# Fitting an antibody to a sigma-70 region 4 domain

A surface that mixes nonpolar side chains with charged ones poses a chemical problem: a binder must cover the former without depriving the latter of water or a polar partner. The target here, an RNA polymerase sigma-70 region 4 domain-containing protein from Weissella, presents such a site, mostly on helices. All structures and outcomes below come from prediction, not measurement, and real binding may differ.

The target sequence, possibly one domain of the protein: MAISKIFYEYFSGRYSINLKLCDITLNRLNISDATASVYNELKELINRQSETIETTLKVFPKDNQDIITKSYGKDKLTADALAKMYNTTPNHINKVRQKFTQSYKKNGGDVTSHHDILAKLH

The starting antibody Fv: VH: EVQLVESGGGVVQPGGSLRLSCAVSGFTVSDHGMHWVRQAPGKGLDWVSLIRYDGNKTYYADSVKGRFTISRDSSKNSLYLQMNSLRTEDTALYYCAKEGQDYDGLIAYNLGIWGQGTMVTVSS VL: DIQMTQSPSSLSASVGDRVTITCRASQSINDNLNWYQQKPGKAPKLLIYVVYLLQSGVPSRFSGSGSGTDFTLTISSLQPEDFATYYCQQAFSDKYTFGPGTKVDIK

Predicted complex (target, then binder):
């Protein structure tokens, strides 16, 4: 799974929706043990990925935190757009993105796919 | 292209039987929760039955329990509703519907895709 | 079983009006609440699931709110194509139940 997909889903708010959908399933009447186990595993994965993103993000300078958040937010702003917005170069934007990816990996960031967890139910 | 096509409706006397079919294309019928929902002329939506994706777990509205049986056939990619001991109050347009999935395959517990229905009339 | 009620049973409104439809469950269903639109002669169409999540292709003038037992569907600016009957539906149990519907007529 590409690490950038994890960042797009986290910063666009998709992970918050996925956690909500997990709770919907887990709180239904008469949920099976097998389904509950898979959905709890997924929640744990989402929480691990989110925690690693936040701990990785917080050590960056505030301007770089904003660049990362907007790079992977709902609008998926390009390096050119962000360079214009932050009065810098596209090369600087790309270096910030690369450093964030490398730092996520160094912090032991989990790259497991949500789809692969859910596929255990089939 | 996802499609659900119901068939097997008709006119039948009280006490009679009918078997409704729902031909599924665009997905595998056994991988998803599948439902029957009916609507009497001029009335609201009335949930009838569910067959879950995880085995042969089936659920029925109290008004049809013991008389109706939901089933599926993976080799024909089809959903069925066997209706026995029919009553005049079973007269309705019968829809099949697919349970929704959200991003990454999370179950969304809704009726996201509907067929156009098949009419069942129970009348003497 | 979980009974669902809706209010009002019908309403008439002008294009551009804000329309609010309410739904009540006989017990807490948490956020397991969906909304459907049905136009005459057509199959129902899912609008909103999990109280507030818009189905793909649904205009942003539709919104949902509530939790537990009391839920609301809002159309912020009614359009001519919104003439329909609206149903709420609980998905807390495998035995789904629908509300009785709210018919919206456009003057």
């Amino acid at each position: 799974m590409a690490i950038s997909k994890i960042f797009y889903e986290y910063f666009s708010g998709r992970y918050s929706i996925n956690l909500k959908l997990c709770d919907i399933t887990l709180n239904r009447l008469n949920i099976s043990d097998a389904t509950a186990s898979v959905y709890n595993e997924l929640k744990e994965l989402i929480n691990r990925q989110s925690e690693t993103i936040e701990t990785t993000l917080k050590v960056f300078p505030k301007d770089n935190q904003d660049i990362i958040t907007k790079s992977y937010g709902k609008d998926k702003l390009t390096a050119d757009a962000l360079a214009k917005m932050y009065n810098t170069t596209p090369n600087h934007i790309n270096k910030v993105r690369q450093k964030f990816t490398q730092s996520y990996k160094k912090n032991g960031g989990d790259v497991t796919s949500h789809h692969d967890i859910l596929a255990k139910l089939h | 292209e996802v499609q659900l096509v119901e068939s097997g409706g008709g006119v039948v006397q009280p006490g009679g039987s009918l078997r409704l079919s729902c031909a599924v294309s665009g997905f595998t019928v056994s991988d998803h929760g599948m439902h029957w929902v009916r609507q009497a002329p001029g009335k609201g939506l009335d949930w009838v039955s569910l067959i879950r994706y995880d085995g042969n777990k089936t659920y029925y509205a109290d008004s049809v329990k013991g008389r109706f049986t939901i089933s599926r056939d993976s080799s024909k990619n089809s959903l069925y509703l066997q209706m026995n001991s029919l009553r005049t109050e079973d007269t309705a347009l019968y829809y099949c519907a697919k349970e929704g999935q959200d991003y990454d395959g999370l179950i969304a517990y809704n009726l996201g895709i509907w067929g156009q229905g098949t009419m069942v009339t129970v009348s003497s | 079983d979980i009974q669902m009620t809706q209010s009002p049973s019908s309403l008439s409104a002008s294009v551009g009006d804000r329309v609010t439809i309410t739904c009540r469950a006989s017990q807490s269903i948490n956020d397991n609440l969906n909304w459907y639109q049905q136009k005459p002669g057509k199959a129902p169409k899912l609008l909103i699931y999990v109280v507030y999540l818009l189905q793909s292709g649904v205009p942003s003038r539709f919104s949902g709110s509530g939790s537990g037992t009391d839920f609301t569907l809002t159309i912020s600016s009614l359009q001519p194509e919104d003439f329909a009957t609206y149903y709420c539906q609980q998905a807390f149990s495998d035995k789904y139940t629908f509300g009785p519907g709210t018919k919206v007529d456009i003057k």

Binder residues are marked HC (heavy chain) or LC (light chain), and unmarked residues are the target's. Numbering is sequential along each chain, not by an antibody scheme. Each round modifies the best design so far.

## Round 1: HC D31T/LC A91Y

HC D31 in CDR-H1 grazes H122, and LC A91 in CDR-L3 hydrogen bonds to R28 through its backbone. The binder bearing both replacements is predicted to engage the target less tightly than the starting design, which is retained.

The threonine still grazes H122, while the tyrosine keeps the backbone bond and adds contact with I24. These contacts do not explain the decline.

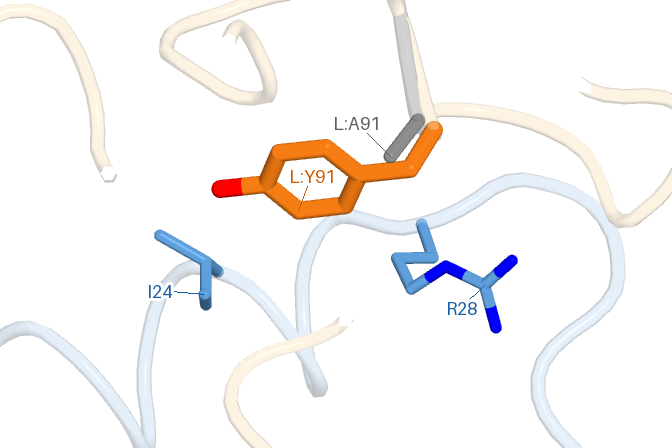
LC A91Y near I24 and R28, with the old side chain gray, the new one orange and target residues blue. Here and below, any dashes link polar atoms that lie close in one sampled model; the text goes by what most predictions agree on, which may be fewer bonds.

## Round 2: HC D102N/LC F92I

HC D102 in CDR-H3 forms a salt bridge with R14 and touches L21. LC F92 in CDR-L3 lies against R28 and L29, sharing a backbone hydrogen bond with L29. The model indicates improved binding, and both replacements are carried forward.

The asparagine gives up the salt bridge for a hydrogen bond to N18, while the isoleucine preserves the phenylalanine's contacts. A neutral amide may cost less to shield from water than a carboxylate, but neither replacement is tested alone.

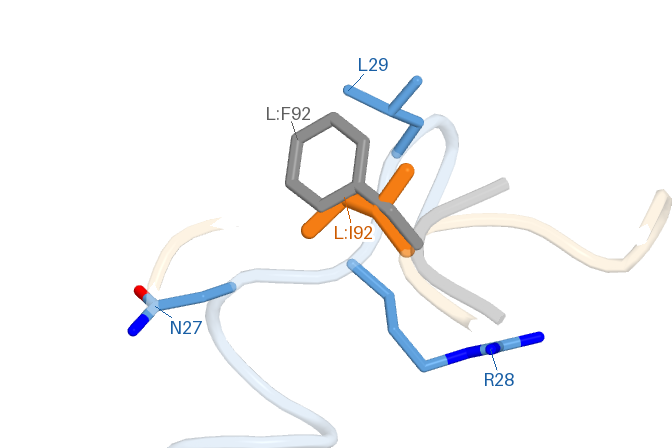
LC F92I beside N27, R28 and L29.

## Round 3: HC Y103L/LC S93T

In this design, HC Y103 in CDR-H3 rests against K5, and LC S93 in CDR-L3 against L29. The pair seems neutral for predicted binding and is not adopted.

The leucine contacts R14 instead, while the threonine stays on L29 and hydrogen bonds to R28 through its backbone. One modest contact may simply substitute for another.

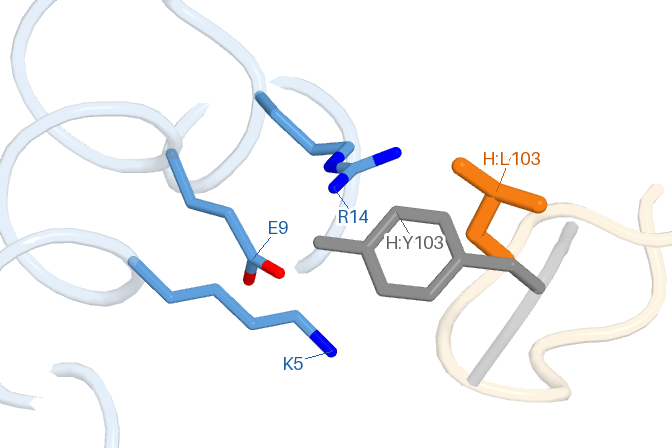
HC Y103L with K5, E9 and R14.

## Round 4: LC D31Y/Y52N

LC D31 in CDR-L1, initially paired with K20, now only brushes I24. LC Y52 in CDR-L2 leans on K20. The variant is expected to bind about as tightly as the best design so far, which stays.

The new tyrosine just reaches I24, and the asparagine scarcely meets K20. Both positions appear peripheral in this design.

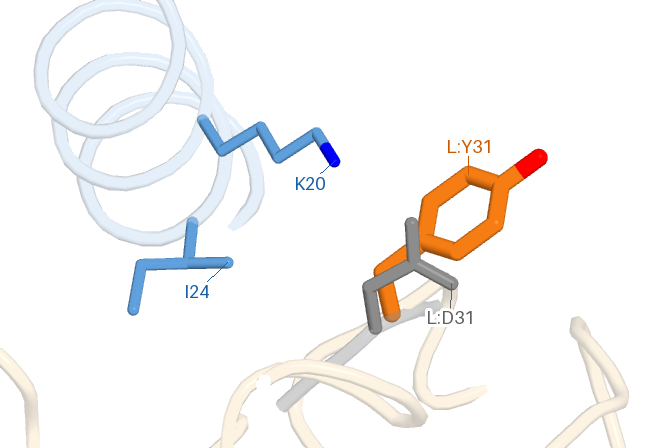
LC D31Y near K20 and I24.

## Round 5: LC D31N/I92V

LC D31 brushes I24, while LC I92 contacts R28 and L29 and bonds to the L29 backbone. Modelled binding is essentially unaltered, and the pair is set aside.

Both new residues reproduce the old contacts. Valine is one carbon shorter than isoleucine, and that carbon appears dispensable.

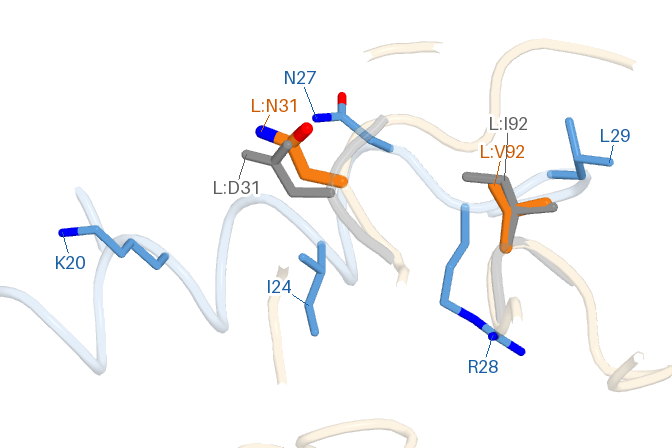
LC I92V/D31N with K20, I24, N27, R28 and L29.

## Round 6: HC Y109V/LC D31S

HC Y109 in CDR-H3 spans I24, T25 and R28 and hydrogen bonds to T25, whereas LC D31 only brushes I24. These replacements seem to hurt predicted binding severely and are discarded.

The valine reaches I24 and R28 but loses T25, and the serine makes no lasting contact. The bond from LC A91 to R28 also disappears. Since LC position 31 has tolerated other residues, losing the tyrosine is the likelier cause.

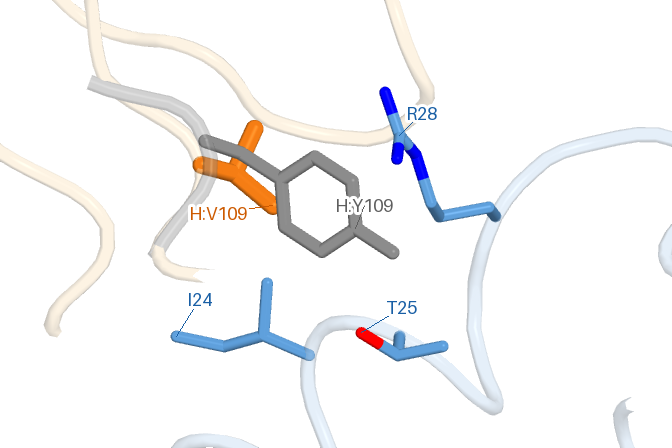
HC Y109V beside I24, T25 and R28.

## Round 7: LC Y52L/S93A

LC Y52 leans on K20, and LC S93 on L29. The new binder is predicted to hold the target about as tightly as the best design so far, so neither replacement is kept.

The leucine makes no persistent contact, while the alanine still meets L29. Apparently neither the aromatic ring nor the serine hydroxyl contributes much.

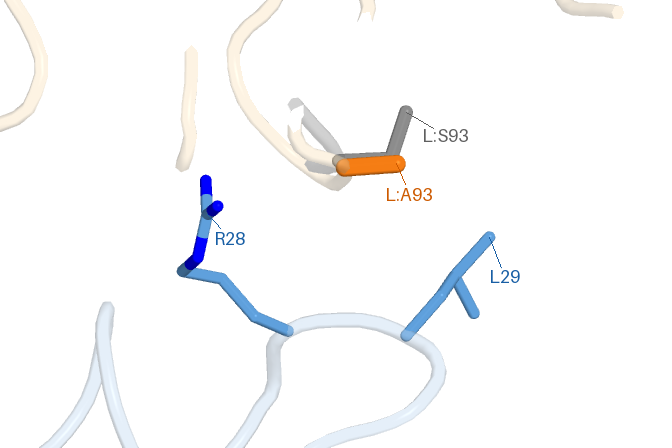
LC S93A next to R28 and L29.

## Round 8: HC D104F/I107P

In CDR-H3, HC D104 touches H114 and sits near the similarly charged E9. HC I107 skims L21, T25 and Y39. The calculation gives improved binding, and this becomes the best design so far.

The phenylalanine nestles among E9, Y15, N18, L42 and H114, and neighboring HC Y103 gains a hydrogen bond to N18. Removing charge repulsion while filling a partly nonpolar recess plausibly helps. The proline makes the same faint contacts as isoleucine but may stiffen the loop, so the credit cannot be divided.

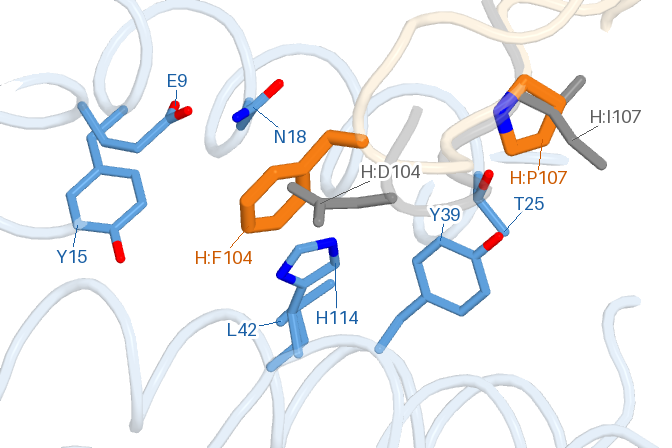
HC D104F/I107P among E9, Y15, N18, T25, Y39, L42 and H114.

## Round 9: LC Y52F/L53E

In the updated design, LC Y52 only grazes K20, which again pairs with LC D31. LC L53 in CDR-L2 rests on I17. The replacements appear to hurt computed binding and are dropped.

The phenylalanine has no stable contact. The glutamate touches I17 and forms a salt bridge with K20, but LC D31 and LC V50 lose that lysine. The new bridge may merely displace the old one while putting charge beside a nonpolar residue.

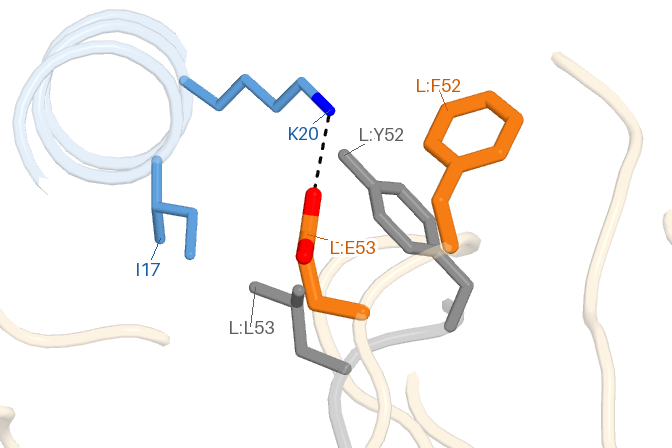
LC L53E/Y52F near I17 and K20.

## Round 10: LC N32H/A91S

LC N32 in CDR-L1 touches I24, and the backbone of LC A91 bonds to R28. Predicted binding is about as tight as before, and the best design so far stands.

The histidine keeps contact with I24, bonds to its backbone and reaches N27. The serine preserves the R28 bond. Elsewhere LC L53 loses I17, which may offset the gains.

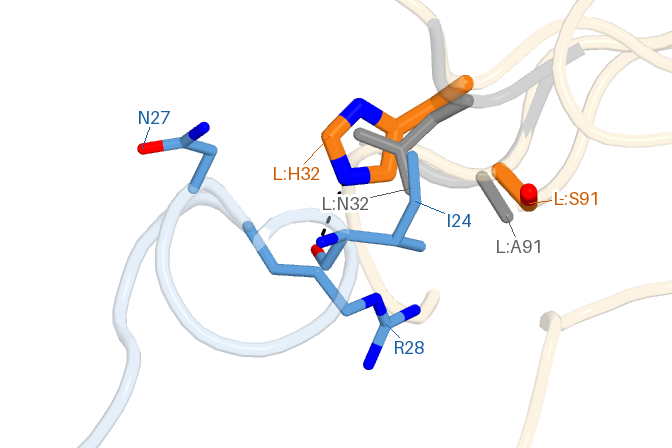
LC N32H/A91S with I24, N27 and R28.

## Round 11: HC Y109H/LC L53V

HC Y109 covers I24, T25 and R28 and bonds to T25, while LC L53 rests on I17. The model indicates greatly impaired binding, and the pair is rejected.

The histidine retains the T25 bond and R28 contact but loses I24, and the valine still meets I17. HC Y103 also loses its bond to N18. A hydrogen bond to T25 seems insufficient by itself, although the shorter LC side chain may contribute to the loss.

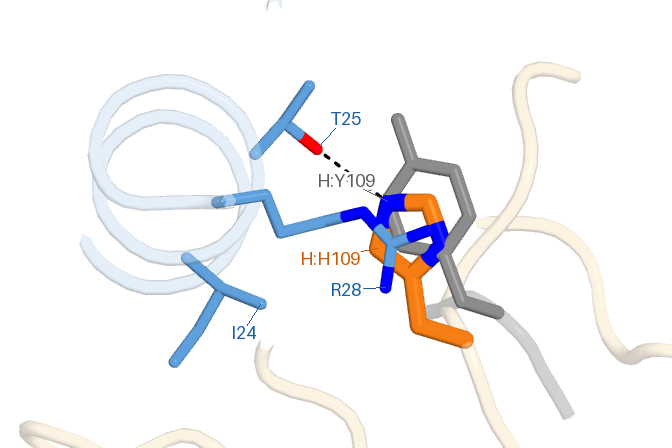
HC Y109H beside I24, T25 and R28.

## Round 12: HC Y109W/LC Y49I

HC Y109 again starts against I24, T25 and R28. LC Y49, a framework residue, has no consistent target contact. This pair seems to hurt predicted binding badly and is not kept.

The tryptophan reproduces the tyrosine's contacts, including the hydrogen bond, and the isoleucine remains out of contact. However, HC Y103 loses its N18 bond, HC F104 loses L42 and HC L106 loses C22. The larger ring may displace CDR-H3, or the framework replacement may alter its support.

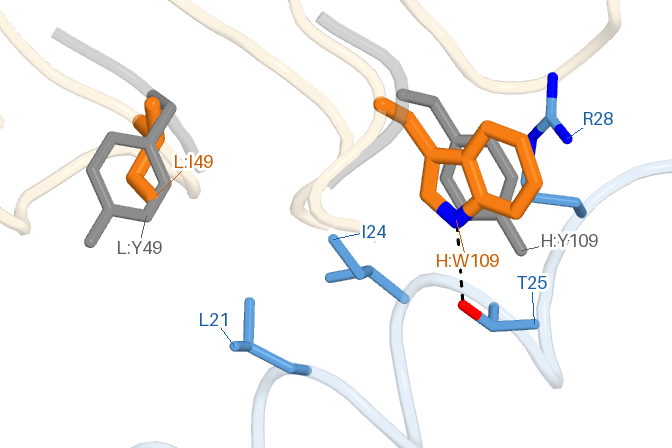
HC Y109W/LC Y49I with L21, I24, T25 and R28.

## Round 13: HC N102T/Y103Q

HC N102 bonds to N18 and touches L21. HC Y103 bonds to E9 and N18 and lies against E9 and R14. The variant is expected to engage the target less tightly than the best design so far, which remains.

The threonine keeps only L21, and the glutamine bonds to R14 instead. HC F104 loses Y15, N18 and L42, suggesting that the original hydrogen bonds help seat its ring.

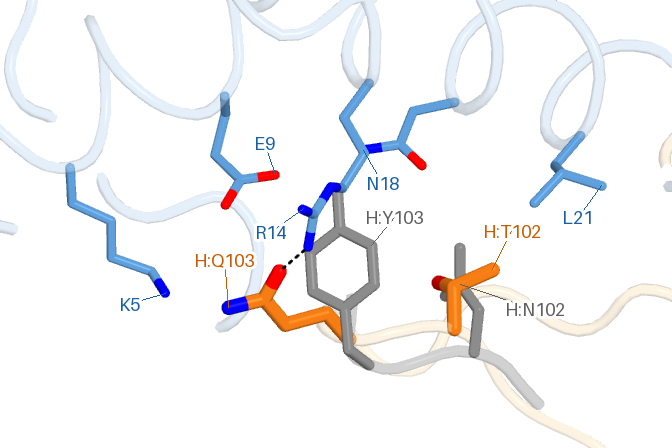
HC Y103Q/N102T among K5, E9, R14, N18 and L21.

## Round 14: LC I92K/Y96H

In CDR-L3, LC I92 touches L29 and bonds to its backbone, while LC Y96 skims R28. Modelled binding is largely unaltered, and the pair is not adopted.

The lysine keeps both L29 interactions and adds a bond to the N27 backbone, while the histidine still skims R28. Backbone pairing needs no particular side chain, which probably explains the tolerance at LC position 92.

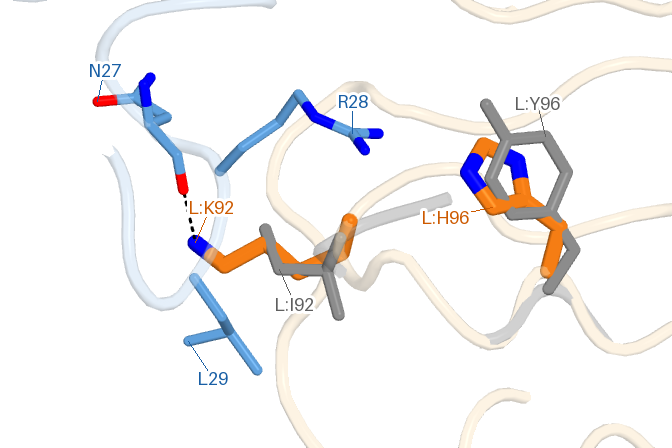
LC I92K/Y96H near N27, R28 and L29.

## Round 15: HC Y103W/LC L53D

HC Y103 bonds to E9 and N18 and touches R14, while LC L53 covers I17. The replacements appear to hurt computed binding greatly and are discarded.

The tryptophan contacts K5, E9 and R14 but makes neither hydrogen bond, and HC F104 loses L42. The aspartate leaves I17 and takes K20 from LC D31. Disruption of either patch could account for the decline.

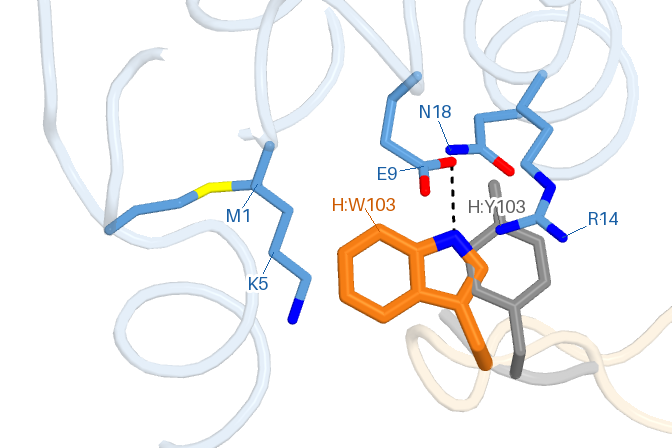
HC Y103W with M1, K5, E9, R14 and N18.

## Round 16: HC Y103D/LC Y52D

HC Y103 links E9 and N18 and touches R14, whereas LC Y52 grazes K20. This binder is predicted to engage the target less tightly than the best design so far and is set aside.

The aspartates form salt bridges with R14 and K20, respectively, but the tyrosine's hydrogen bonds vanish and HC F104 loses Y15 and L42. The new ion pairs apparently do not compensate.

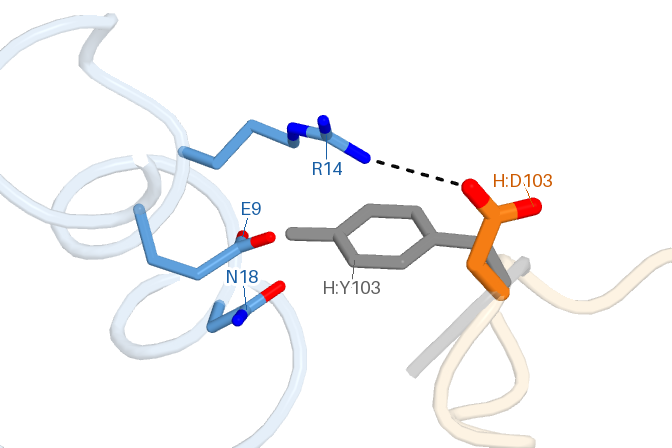
HC Y103D beside E9, R14 and N18.

## What the target asks of a binder

The best design overall comes from round 8 and carries HC D102N/D104F/I107P and LC F92I. It is predicted to bind better than the starting design, with a confidently modelled interface.

Its sequence: VH: EVQLVESGGGVVQPGGSLRLSCAVSGFTVSDHGMHWVRQAPGKGLDWVSLIRYDGNKTYYADSVKGRFTISRDSSKNSLYLQMNSLRTEDTALYYCAKEGQNYFGLPAYNLGIWGQGTMVTVSS VL: DIQMTQSPSSLSASVGDRVTITCRASQSINDNLNWYQQKPGKAPKLLIYVVYLLQSGVPSRFSGSGSGTDFTLTISSLQPEDFATYYCQQAISDKYTFGPGTKVDIK

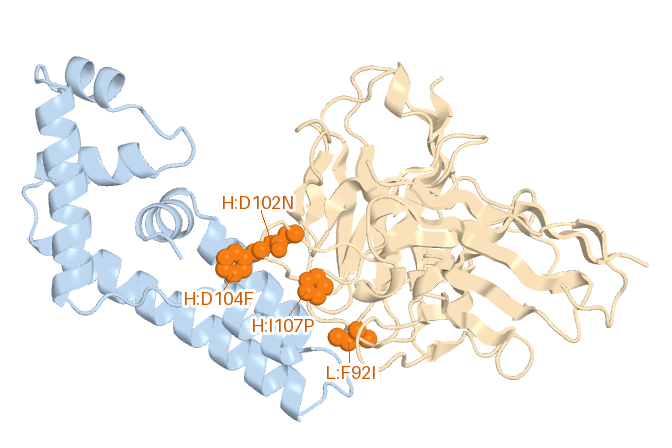
The whole final complex, with the target pale blue, the binder pale orange and side chains that differ from the start as orange spheres.

The predictions favor an interface carried by CDR-H3, with a neutral amide at HC 102 bonding to N18, tyrosine at HC 103 linking E9 and N18, and phenylalanine at HC 104 reaching Y15 and L42, accompanied by proline at HC 107. Leucine at HC 106, never varied, covers L21, C22 and L118. Tyrosine is favored at HC 109, against I24, T25 and R28, where every variant with a smaller or larger residue fares far worse. Because all replacements come in pairs, these individual preferences are inferences.

On the light chain, the predictions favor leucine at LC 53 against I17 and a small residue at LC 91. CDR-L3 holds R28 and L29 through backbone bonds and a salt bridge from the unvaried LC D94, leaving latitude at LC 92 and 93. The model argues against an acid close to E9, an acid in place of the leucine beside I17, and new salt bridges gained at the expense of existing packing and hydrogen bonds.